Researcher: The target is hemerythrin from Gammaproteobacteria: MPLITWSKDLSVGIESIDQQHKELISIINTLNDAMSLEDPRDIFRKSFTDLTQYTKKHFAYEEELFEKYGYQENIEHKRQHDELIVQLNELKDKFDHYQMDMTEQVMQFLKDWLTYHIQKSDKDYSQFLISCGAK

The starting design is a 93-residue minibinder: MDELEKRAEELLEEAEEFMEIVEKSDDPEIKKAIVKLYEKIFLLDQKIRMFKNAIGNIKPSPEELEEVEEKMKEWEKEIEELEEELAEIKAKV

Here is the predicted structure of the unmutated complex.
């Protein structure tokens, strides 16, 4: 059973963004699935790198839409994006330097790290961007 | 939330300082214990920061306010437990 199962509660109503959120979910689920392997470290490292790179790409995409359509809360939303990236880099750094193990608690943190942002902040832009024609 | 995050950061710094002290020790059980404790404290600090960030500067709804209060109580208890665990490990040295 995957750590994060896609549901309508996670949708922001914009297909391009929902697909990118599903990709982030897929990467986190790959990290979680690797916990059952005997020697998962290479998979963890690759998946953590993939998560970091895709997160930056995804946040840039949202921020470009905010600028294109003039989303009023764009500055605060970008501040939240910047902090989420800082947190992810700090976790990755601890993992890369053998200062943190990948545990169920770390995986629950990553789940909450993604899903709280989607549910608390990304949904705020949904109605506005849809009204502007974002797809 | 700022006060809770500051308390977690101070605990994290204390654990880091203790890890440096015991690094010269030949007692692997103490080294293992403090590393595990440090990881717990680090993750707790990250959870608090993530939740604070998700709330942002907007005024929370009544449901969000209740969630904040529940999380703060949970994390205060966890911080207290981690502070006790650190003190116990220090007493063995």
């Amino acid at each position: 059973m995957p750590l994060i199962t896609w549901s309508k509660d996670l949708s922001v109503g914009i297909e391009s963004i929902d697909q990118q959120h599903k990709e982030l979910i897929s990467i986190i689920n790959t990290l979680n699935d690797a916990m059952s392997l005997e020697d998962p470290r290479d998979i963890f490292r690759k998946s953590f790198t993939d998560l970091t790179q895709y997160t930056k790409k995804h946040f840039a995409y949202e921020e470009e839409l905010f600028e294109k359509y003039g989303y009023q809360e764009n500055i605060e939303h970008k501040r939240q994006h910047d902090e989420l990236i800082v947190q992810l880099n700090e976790l990755k750094d601890k993992f890369d330097h053998y200062q943190m193990d990948m545990t169920e608690q770390v995986m629950q943190f990553l789940k909450d790290w993604l899903t709280y942002h989607i549910q608390k902040s990304d949904k705020d832009y949904s109605q506005f961007l849809i009204s502007c024609g974002a797809k | 939330m700022d006060e809770l995050e500051k308390r977690a950061e101070e605990l994290l710094e204390e654990a880091e300082e203790f890890m440096e002290i015991v690094e010269k020790s030949d007692d692997p059980e103490i080294k293992k214990a403090i590393v595990k404790l440090y990881e717990k404290i680090f993750l707790l600090d990250q959870k608090i920061r993530m939740f604070k960030n998700a709330i942002g500067n907007i005024k929370p709804s009544p449901e969000e306010l209740e969630e904040v209060e529940e999380k703060m109580k949970e994390w205060e208890k966890e911080i207290e437990e981690l502070e006790e665990e650190l003190a116990e490990i220090k007493a063995k040295v």

Where do they meet?

Modeller: The binder's second helix lies across a largely helical site. There the target offers nonpolar side chains such as Leu91, Val106, Phe109 and Trp113, alongside polar ones such as Glu83, Gln87, Glu90, Lys94 and Lys120. All structures and binding changes here are computed, not measured.

Researcher: What's the binding outcome of the binder mutation Asn53Trp?

Modeller: A large predicted reduction. Asn53, in helix 2, hydrogen-bonds to the target's Arg79 and Gln80 backbone. With tryptophan, no reliable binding arrangement emerges, perhaps because the bulky ring cannot fit that polar spot. The starting sequence remains the working design.

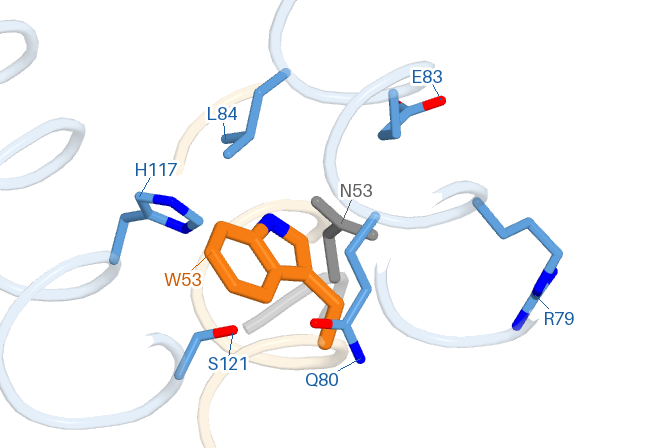
Asn53Trp near target Arg79, Gln80 and Glu83, with the old side chain gray, the new one orange and target residues blue. Only one of the repeated predictions is pictured each time, with dashes for its possible hydrogen bonds; the text counts only contacts that most of the models share.

Researcher: Do Tyr38Glu, Arg49Ile, Met50Val and Ala54Gln together impair binding?

Modeller: Yes, predicted binding is severely impaired. Along helix 2, Ile49 loses arginine's salt bridges to target Glu83 and Glu90, and the shorter Val50 no longer reaches target Asp112 or Tyr116. Those losses may outweigh Glu38's new salt bridge to target Lys94 and Gln54's hydrogen bonds to target His117 and Ser121.

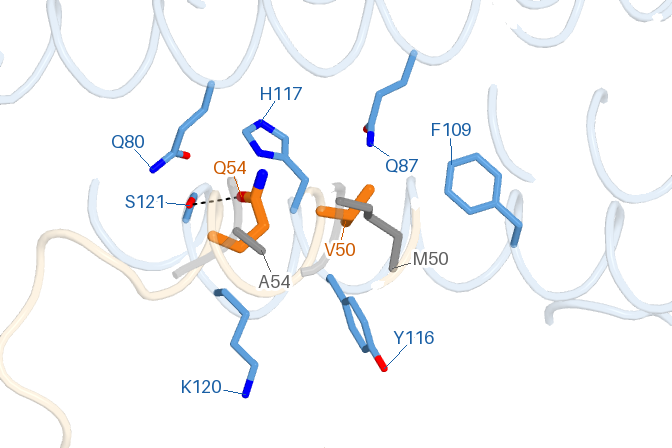
Ala54Gln and Met50Val near target Phe109, Tyr116, His117 and Ser121.

Researcher: In which direction do Glu16Thr, Lys47Arg and Glu67Gln push binding?

Modeller: Downward, in the prediction. Binder position 16 has no lasting target contact either way, and position 47 still rests against target Phe109. The likeliest cost is in helix 3, where neutral Gln67 gives up the salt bridge to target Lys120.

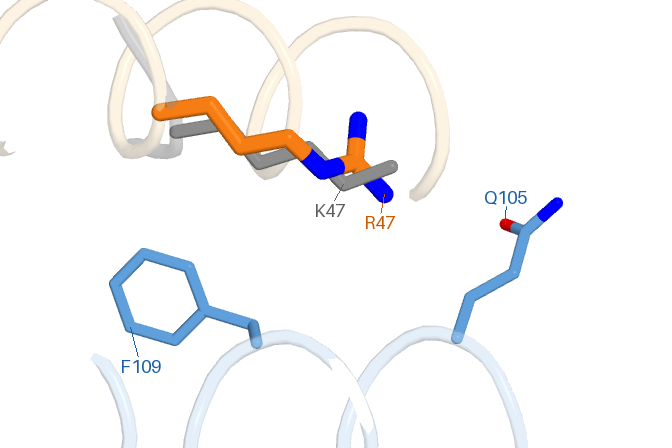
Lys47Arg beside target Gln105 and Phe109.

Researcher: How would Phe42Gln, Gln46Lys, Met50Phe and Ala54Leu change the interaction?

Modeller: They are expected to weaken it greatly. They replace much of helix 2's contact face, including Phe42 against target Leu91 and Gln46, which hydrogen-bonds to target Gln87 and Glu90. This candidate cannot be placed reliably, so no single mutation can be blamed.

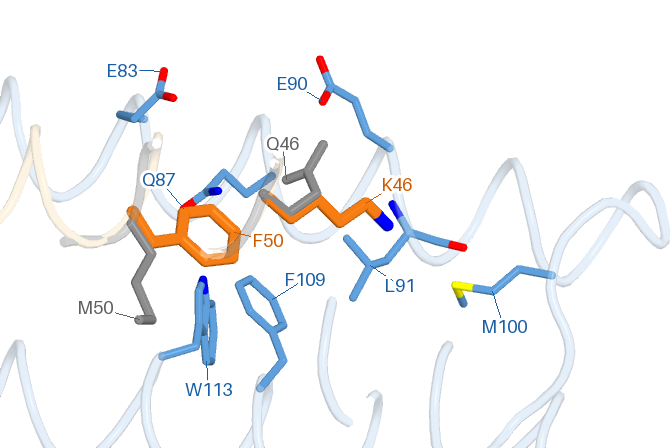
Met50Phe and Gln46Lys laid onto the earlier design's pose, near target Gln87, Glu90, Phe109 and Trp113.

Researcher: What do Glu39Lys, Leu43Arg and Lys71Glu do to binding?

Modeller: They weaken modelled binding. Lys39 replaces a like-charge encounter with target Asp101 with a hydrogen bond to its backbone. But Arg43 trades leucine's packing against target Gln105, Val106 and Phe109 for contact with Gln108 and a salt bridge to Asp112, plausibly a poor exchange. Binder position 71 has little contact to lose.

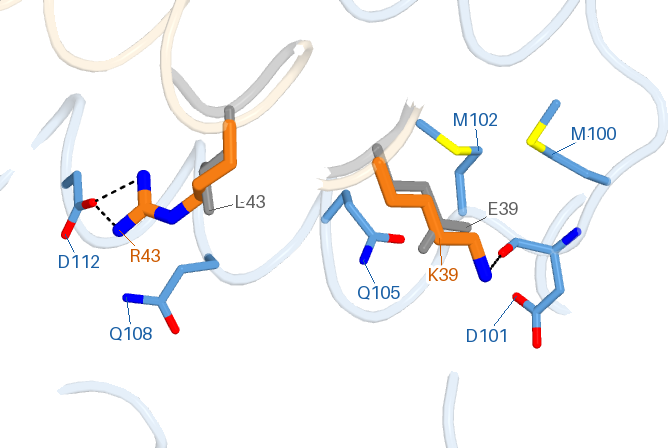
Glu39Lys and Leu43Arg near target Asp101, Gln108 and Asp112, with the old binder laid onto the new pose.

Researcher: Is Met50Leu good or bad news for binding?

Modeller: Good news: predicted binding rises. Leu50 meets the same target residues as methionine, Phe109, Asp112, Trp113 and Tyr116, while binder Phe51 loses contact with that tyrosine. The contacts don't explain the gain, though the less flexible leucine may suit this aromatic patch better. This becomes the working design.

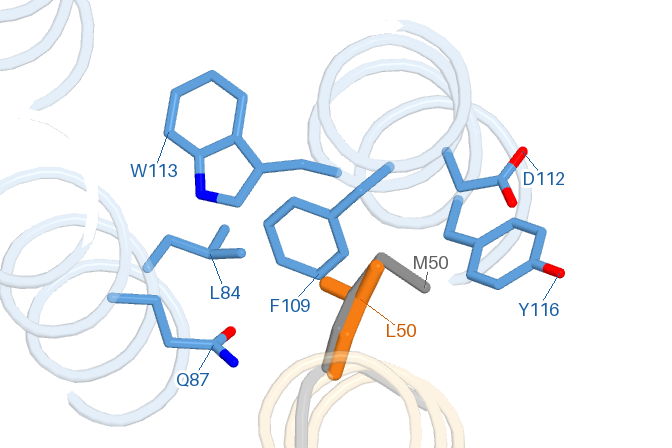
Met50Leu among target Phe109, Asp112, Trp113 and Tyr116.

Researcher: What's the outcome of Phe42Gln, Arg49Ser and Ala54Asn?

Modeller: A large reduction in predicted binding, with no dependable placement on the target. Small polar side chains probably cannot replace Phe42's packing against target Leu91 and Lys94, or Arg49's pairing with target Glu83 and Glu90.

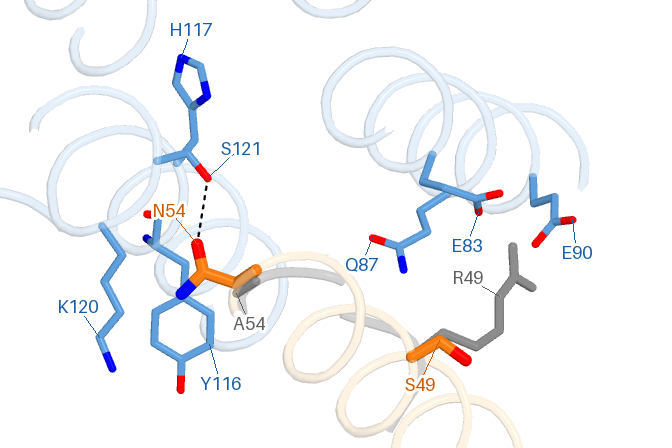
Ala54Asn and Arg49Ser near target Glu83, Glu90, Tyr116 and Lys120.

Researcher: Do Glu39Ile, Phe42Ile, Ala54Arg and Glu67Arg impair binding?

Modeller: No, computed binding is about the same. Ile39 gains target Phe95, and Arg54 shifts from target Lys120 to Tyr116, but Ile42 keeps only target Lys94 and position 67 loses its salt bridge. New helix 1 contacts with target Lys94 and Tyr98 may help balance the losses. The working design stays.

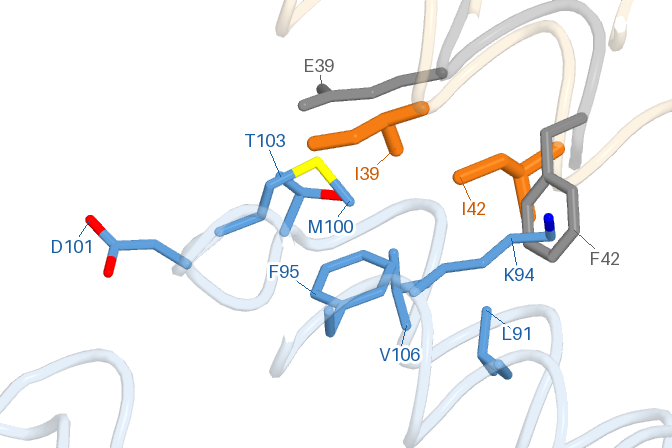
Glu39Ile and Phe42Ile near target Leu91, Lys94, Phe95 and Met100.

Researcher: Which way do Glu23Leu, Glu39Trp, Ile58Arg and Leu86Tyr push binding?

Modeller: Upward, as modelled. Trp39 removes a negative charge near target Asp101 and spreads over a largely nonpolar target patch including Leu91, Phe95, Met100 and Val106. From previously unengaged positions, Leu23 in helix 1 reaches target Tyr98, and loop residue Arg58 hydrogen-bonds to the target's Lys120 backbone. Binder Tyr86 stays off the interface. The credit cannot be divided, and all four enter the working design.

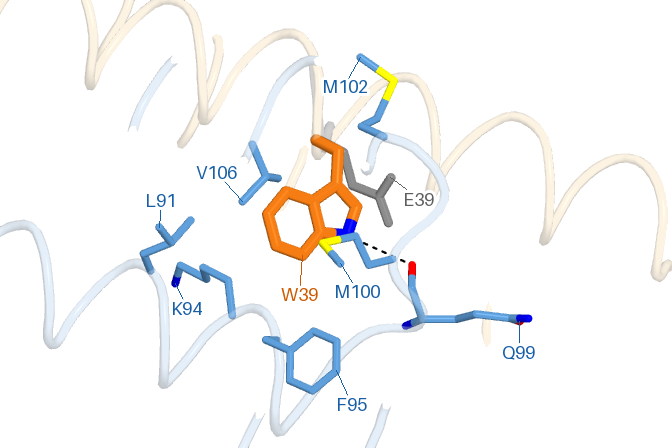
Glu39Trp among target Leu91, Phe95, Met100 and Val106.

Researcher: How would Leu23Gln, Phe42Tyr, Gln46Asn and Glu67Val change the interaction?

Modeller: They are predicted to weaken it. Gln23 lets go of target Tyr98, the shorter Asn46 misses target Glu90, and Val67 cannot pair with target Lys120. Tyr42 adds a hydrogen bond to the target's Leu91 backbone, apparently too little to compensate.

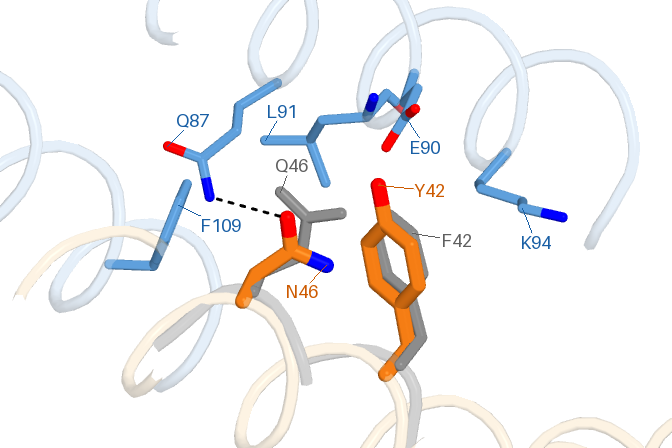
Phe42Tyr and Gln46Asn near target Gln87, Glu90, Leu91 and Lys94.

Researcher: What does Gln46Met do to binding?

Modeller: Nothing notable; predicted binding holds steady. Met46 loses the side-chain hydrogen bonds to target Gln87 and Glu90 but lies against both, keeping its backbone hydrogen bond and its contact with target Phe109. Packing seems able to substitute here. The working design keeps Gln46.

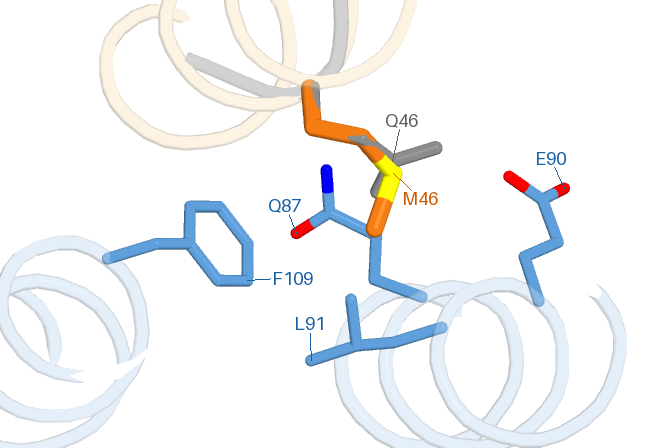
Gln46Met beside target Gln87, Glu90 and Phe109.

Researcher: Are Val35Ser, Tyr38Ile and Arg58Asp good or bad news?

Modeller: Bad news: modelled binding suffers. Ile38 loses tyrosine's contacts with target Lys94. Asp58 drops the hydrogen bond to the target's Lys120 backbone and sits near target Glu73, where repulsion is likely. Binder position 35 only grazes the target either way.

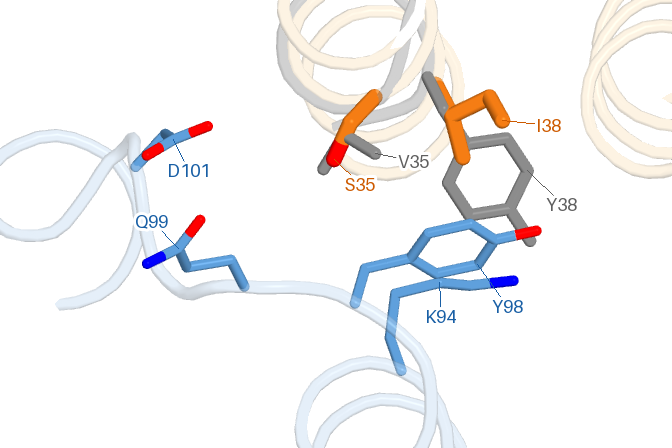
Tyr38Ile and Val35Ser near target Lys94, Tyr98 and Gln99.

Researcher: What's the outcome of Glu16Lys, Lys32Asp, Tyr38Phe and Phe42Leu?

Modeller: A large predicted reduction in binding. The binder sits differently, with Phe38 and Leu42 leaving target Lys94 for Phe109. The charge reversals may contribute: Lys16 cannot keep glutamate's salt bridge to target Lys94, and Asp32 ends up near target Glu83.

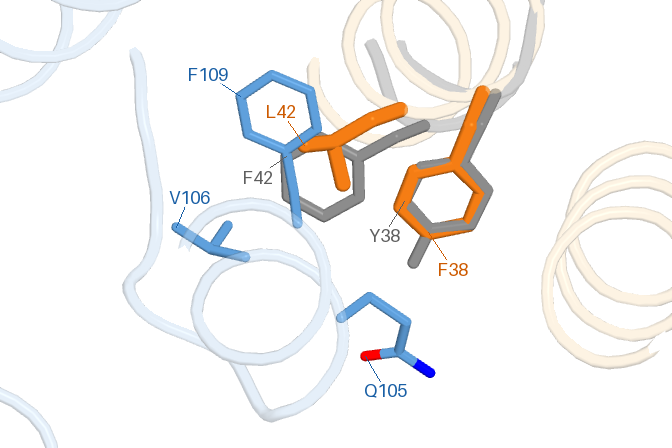
Phe42Leu and Tyr38Phe near target Gln105, Val106 and Phe109, with the old binder laid onto the new pose.

Researcher: Do Met19Ser, Leu23Gln, Ala54Gly and Glu67Ser impair binding?

Modeller: Yes, computed binding is impaired. Polar Ser19 and Gln23 give up helix 1's packing against target Tyr98. Gly54 only brushes the target, whereas alanine rests against target Tyr116 and Lys120, and Ser67 loses the salt bridge to that lysine. Any of these could contribute.

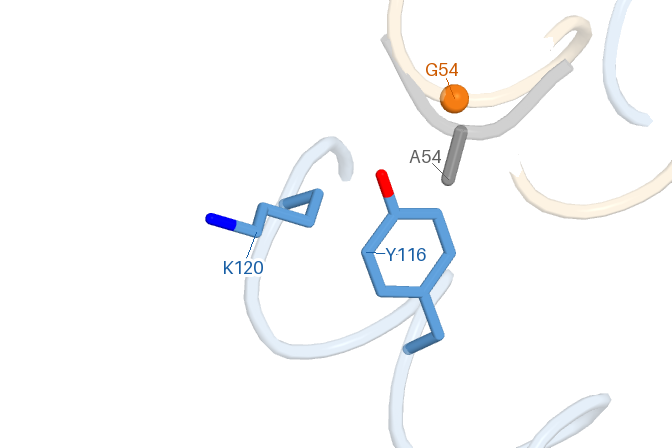
Ala54Gly beside target Tyr116 and Lys120.

Researcher: In which direction do Leu12Ala, Ala33Glu and Val35Lys push binding?

Modeller: Upward, by prediction. Where valine hardly reaches the target, Lys35 in helix 2 hydrogen-bonds to the target's Tyr98 backbone and lies against its Met100. Lysine's length and terminal amine plausibly help, though binder Ala12 and Glu33, both off the interface, could act indirectly. All three join the working design.

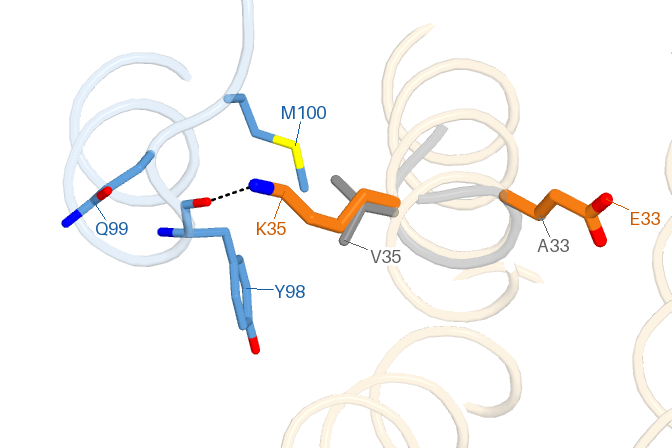
Val35Lys and Ala33Glu with target Tyr98, Gln99 and Met100.

Researcher: How would Trp39Tyr, Arg49Lys, Asn57Gly and Arg58Met change the interaction?

Modeller: They are expected to weaken it. Tyr39 hydrogen-bonds to the target backbone but keeps only target Met100 from tryptophan's broad packing. Lys49, although still positive, loses the salt bridges to target Glu83 and Glu90. In the binder's loop, Gly57 nearly leaves target Glu76, and Met58 loses the salt bridge arginine now makes with target Asp124.

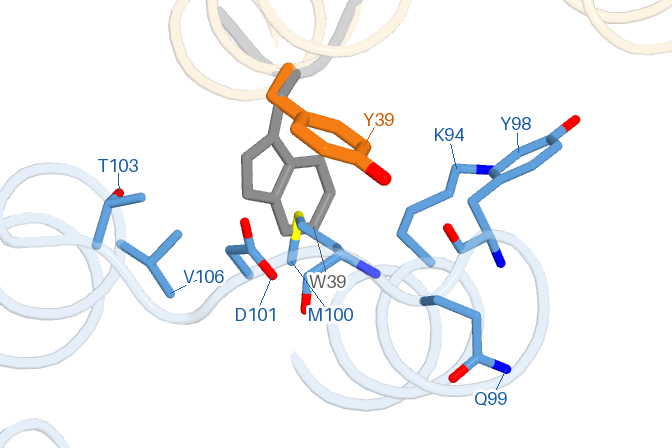
Trp39Tyr near target Lys94, Tyr98, Met100 and Val106.

Researcher: What does Tyr38Phe alone do to binding?

Modeller: Nothing notable in the prediction. The ring still meets target Tyr98 and exchanges target Met100 for Lys94, so the hydroxyl appears dispensable in this design. The working design keeps Tyr38.

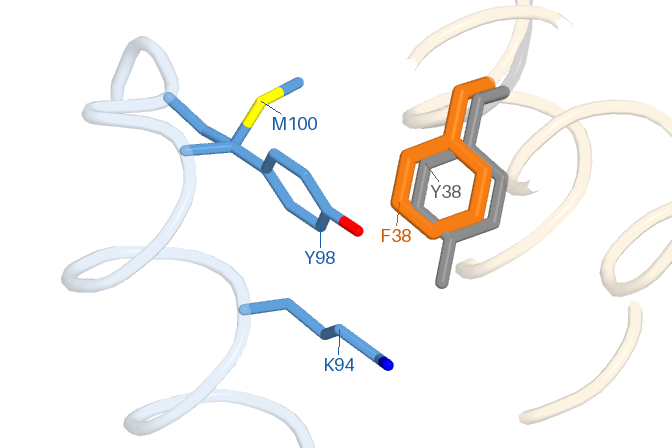
Tyr38Phe beside target Lys94, Tyr98 and Met100.

Researcher: Which design is best overall?

Modeller: The one carrying Leu12Ala, Glu23Leu, Ala33Glu, Val35Lys, Glu39Trp, Met50Leu, Ile58Arg and Leu86Tyr, which is predicted to bind far better than the start, with a confidently modelled interface: MDELEKRAEELAEEAEEFMEIVLKSDDPEIKKEIKKLYWKIFLLDQKIRLFKNAIGNRKPSPEELEEVEEKMKEWEKEIEELEEEYAEIKAKV

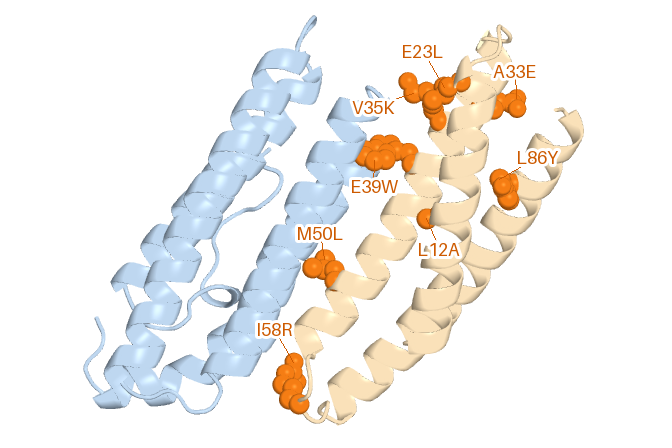
The final complex, with the target pale blue, the binder pale orange and side chains that differ from the start as orange spheres.

Researcher: What does this target want from a binder?

Modeller: The predictions favor a nonpolar face on helix 2: Trp39 and Phe42 around target Leu91, Leu43 against target Val106 and Phe109, and Leu50 against target Phe109 and Trp113. Only Leu50's advantage is isolated by a single mutation. Beside that face, they favor a compact hydrogen-bonding Asn53 and Arg49 paired with target Glu83 and Glu90.

At the edges, they favor binder Met19, Leu23 and Lys35 around target Tyr98, Arg58 near target Asp124, and acidic Glu16 and Glu67 facing target Lys94 and Lys120, respectively. Binder position 38 accepts tyrosine or phenylalanine, and position 46 glutamine or methionine.

They disfavor tryptophan at binder position 53. With less certainty, because those mutations come in groups, they also disfavor polar replacements at 23, 42 or 43, an acid at 58, and giving up Arg49, even for lysine.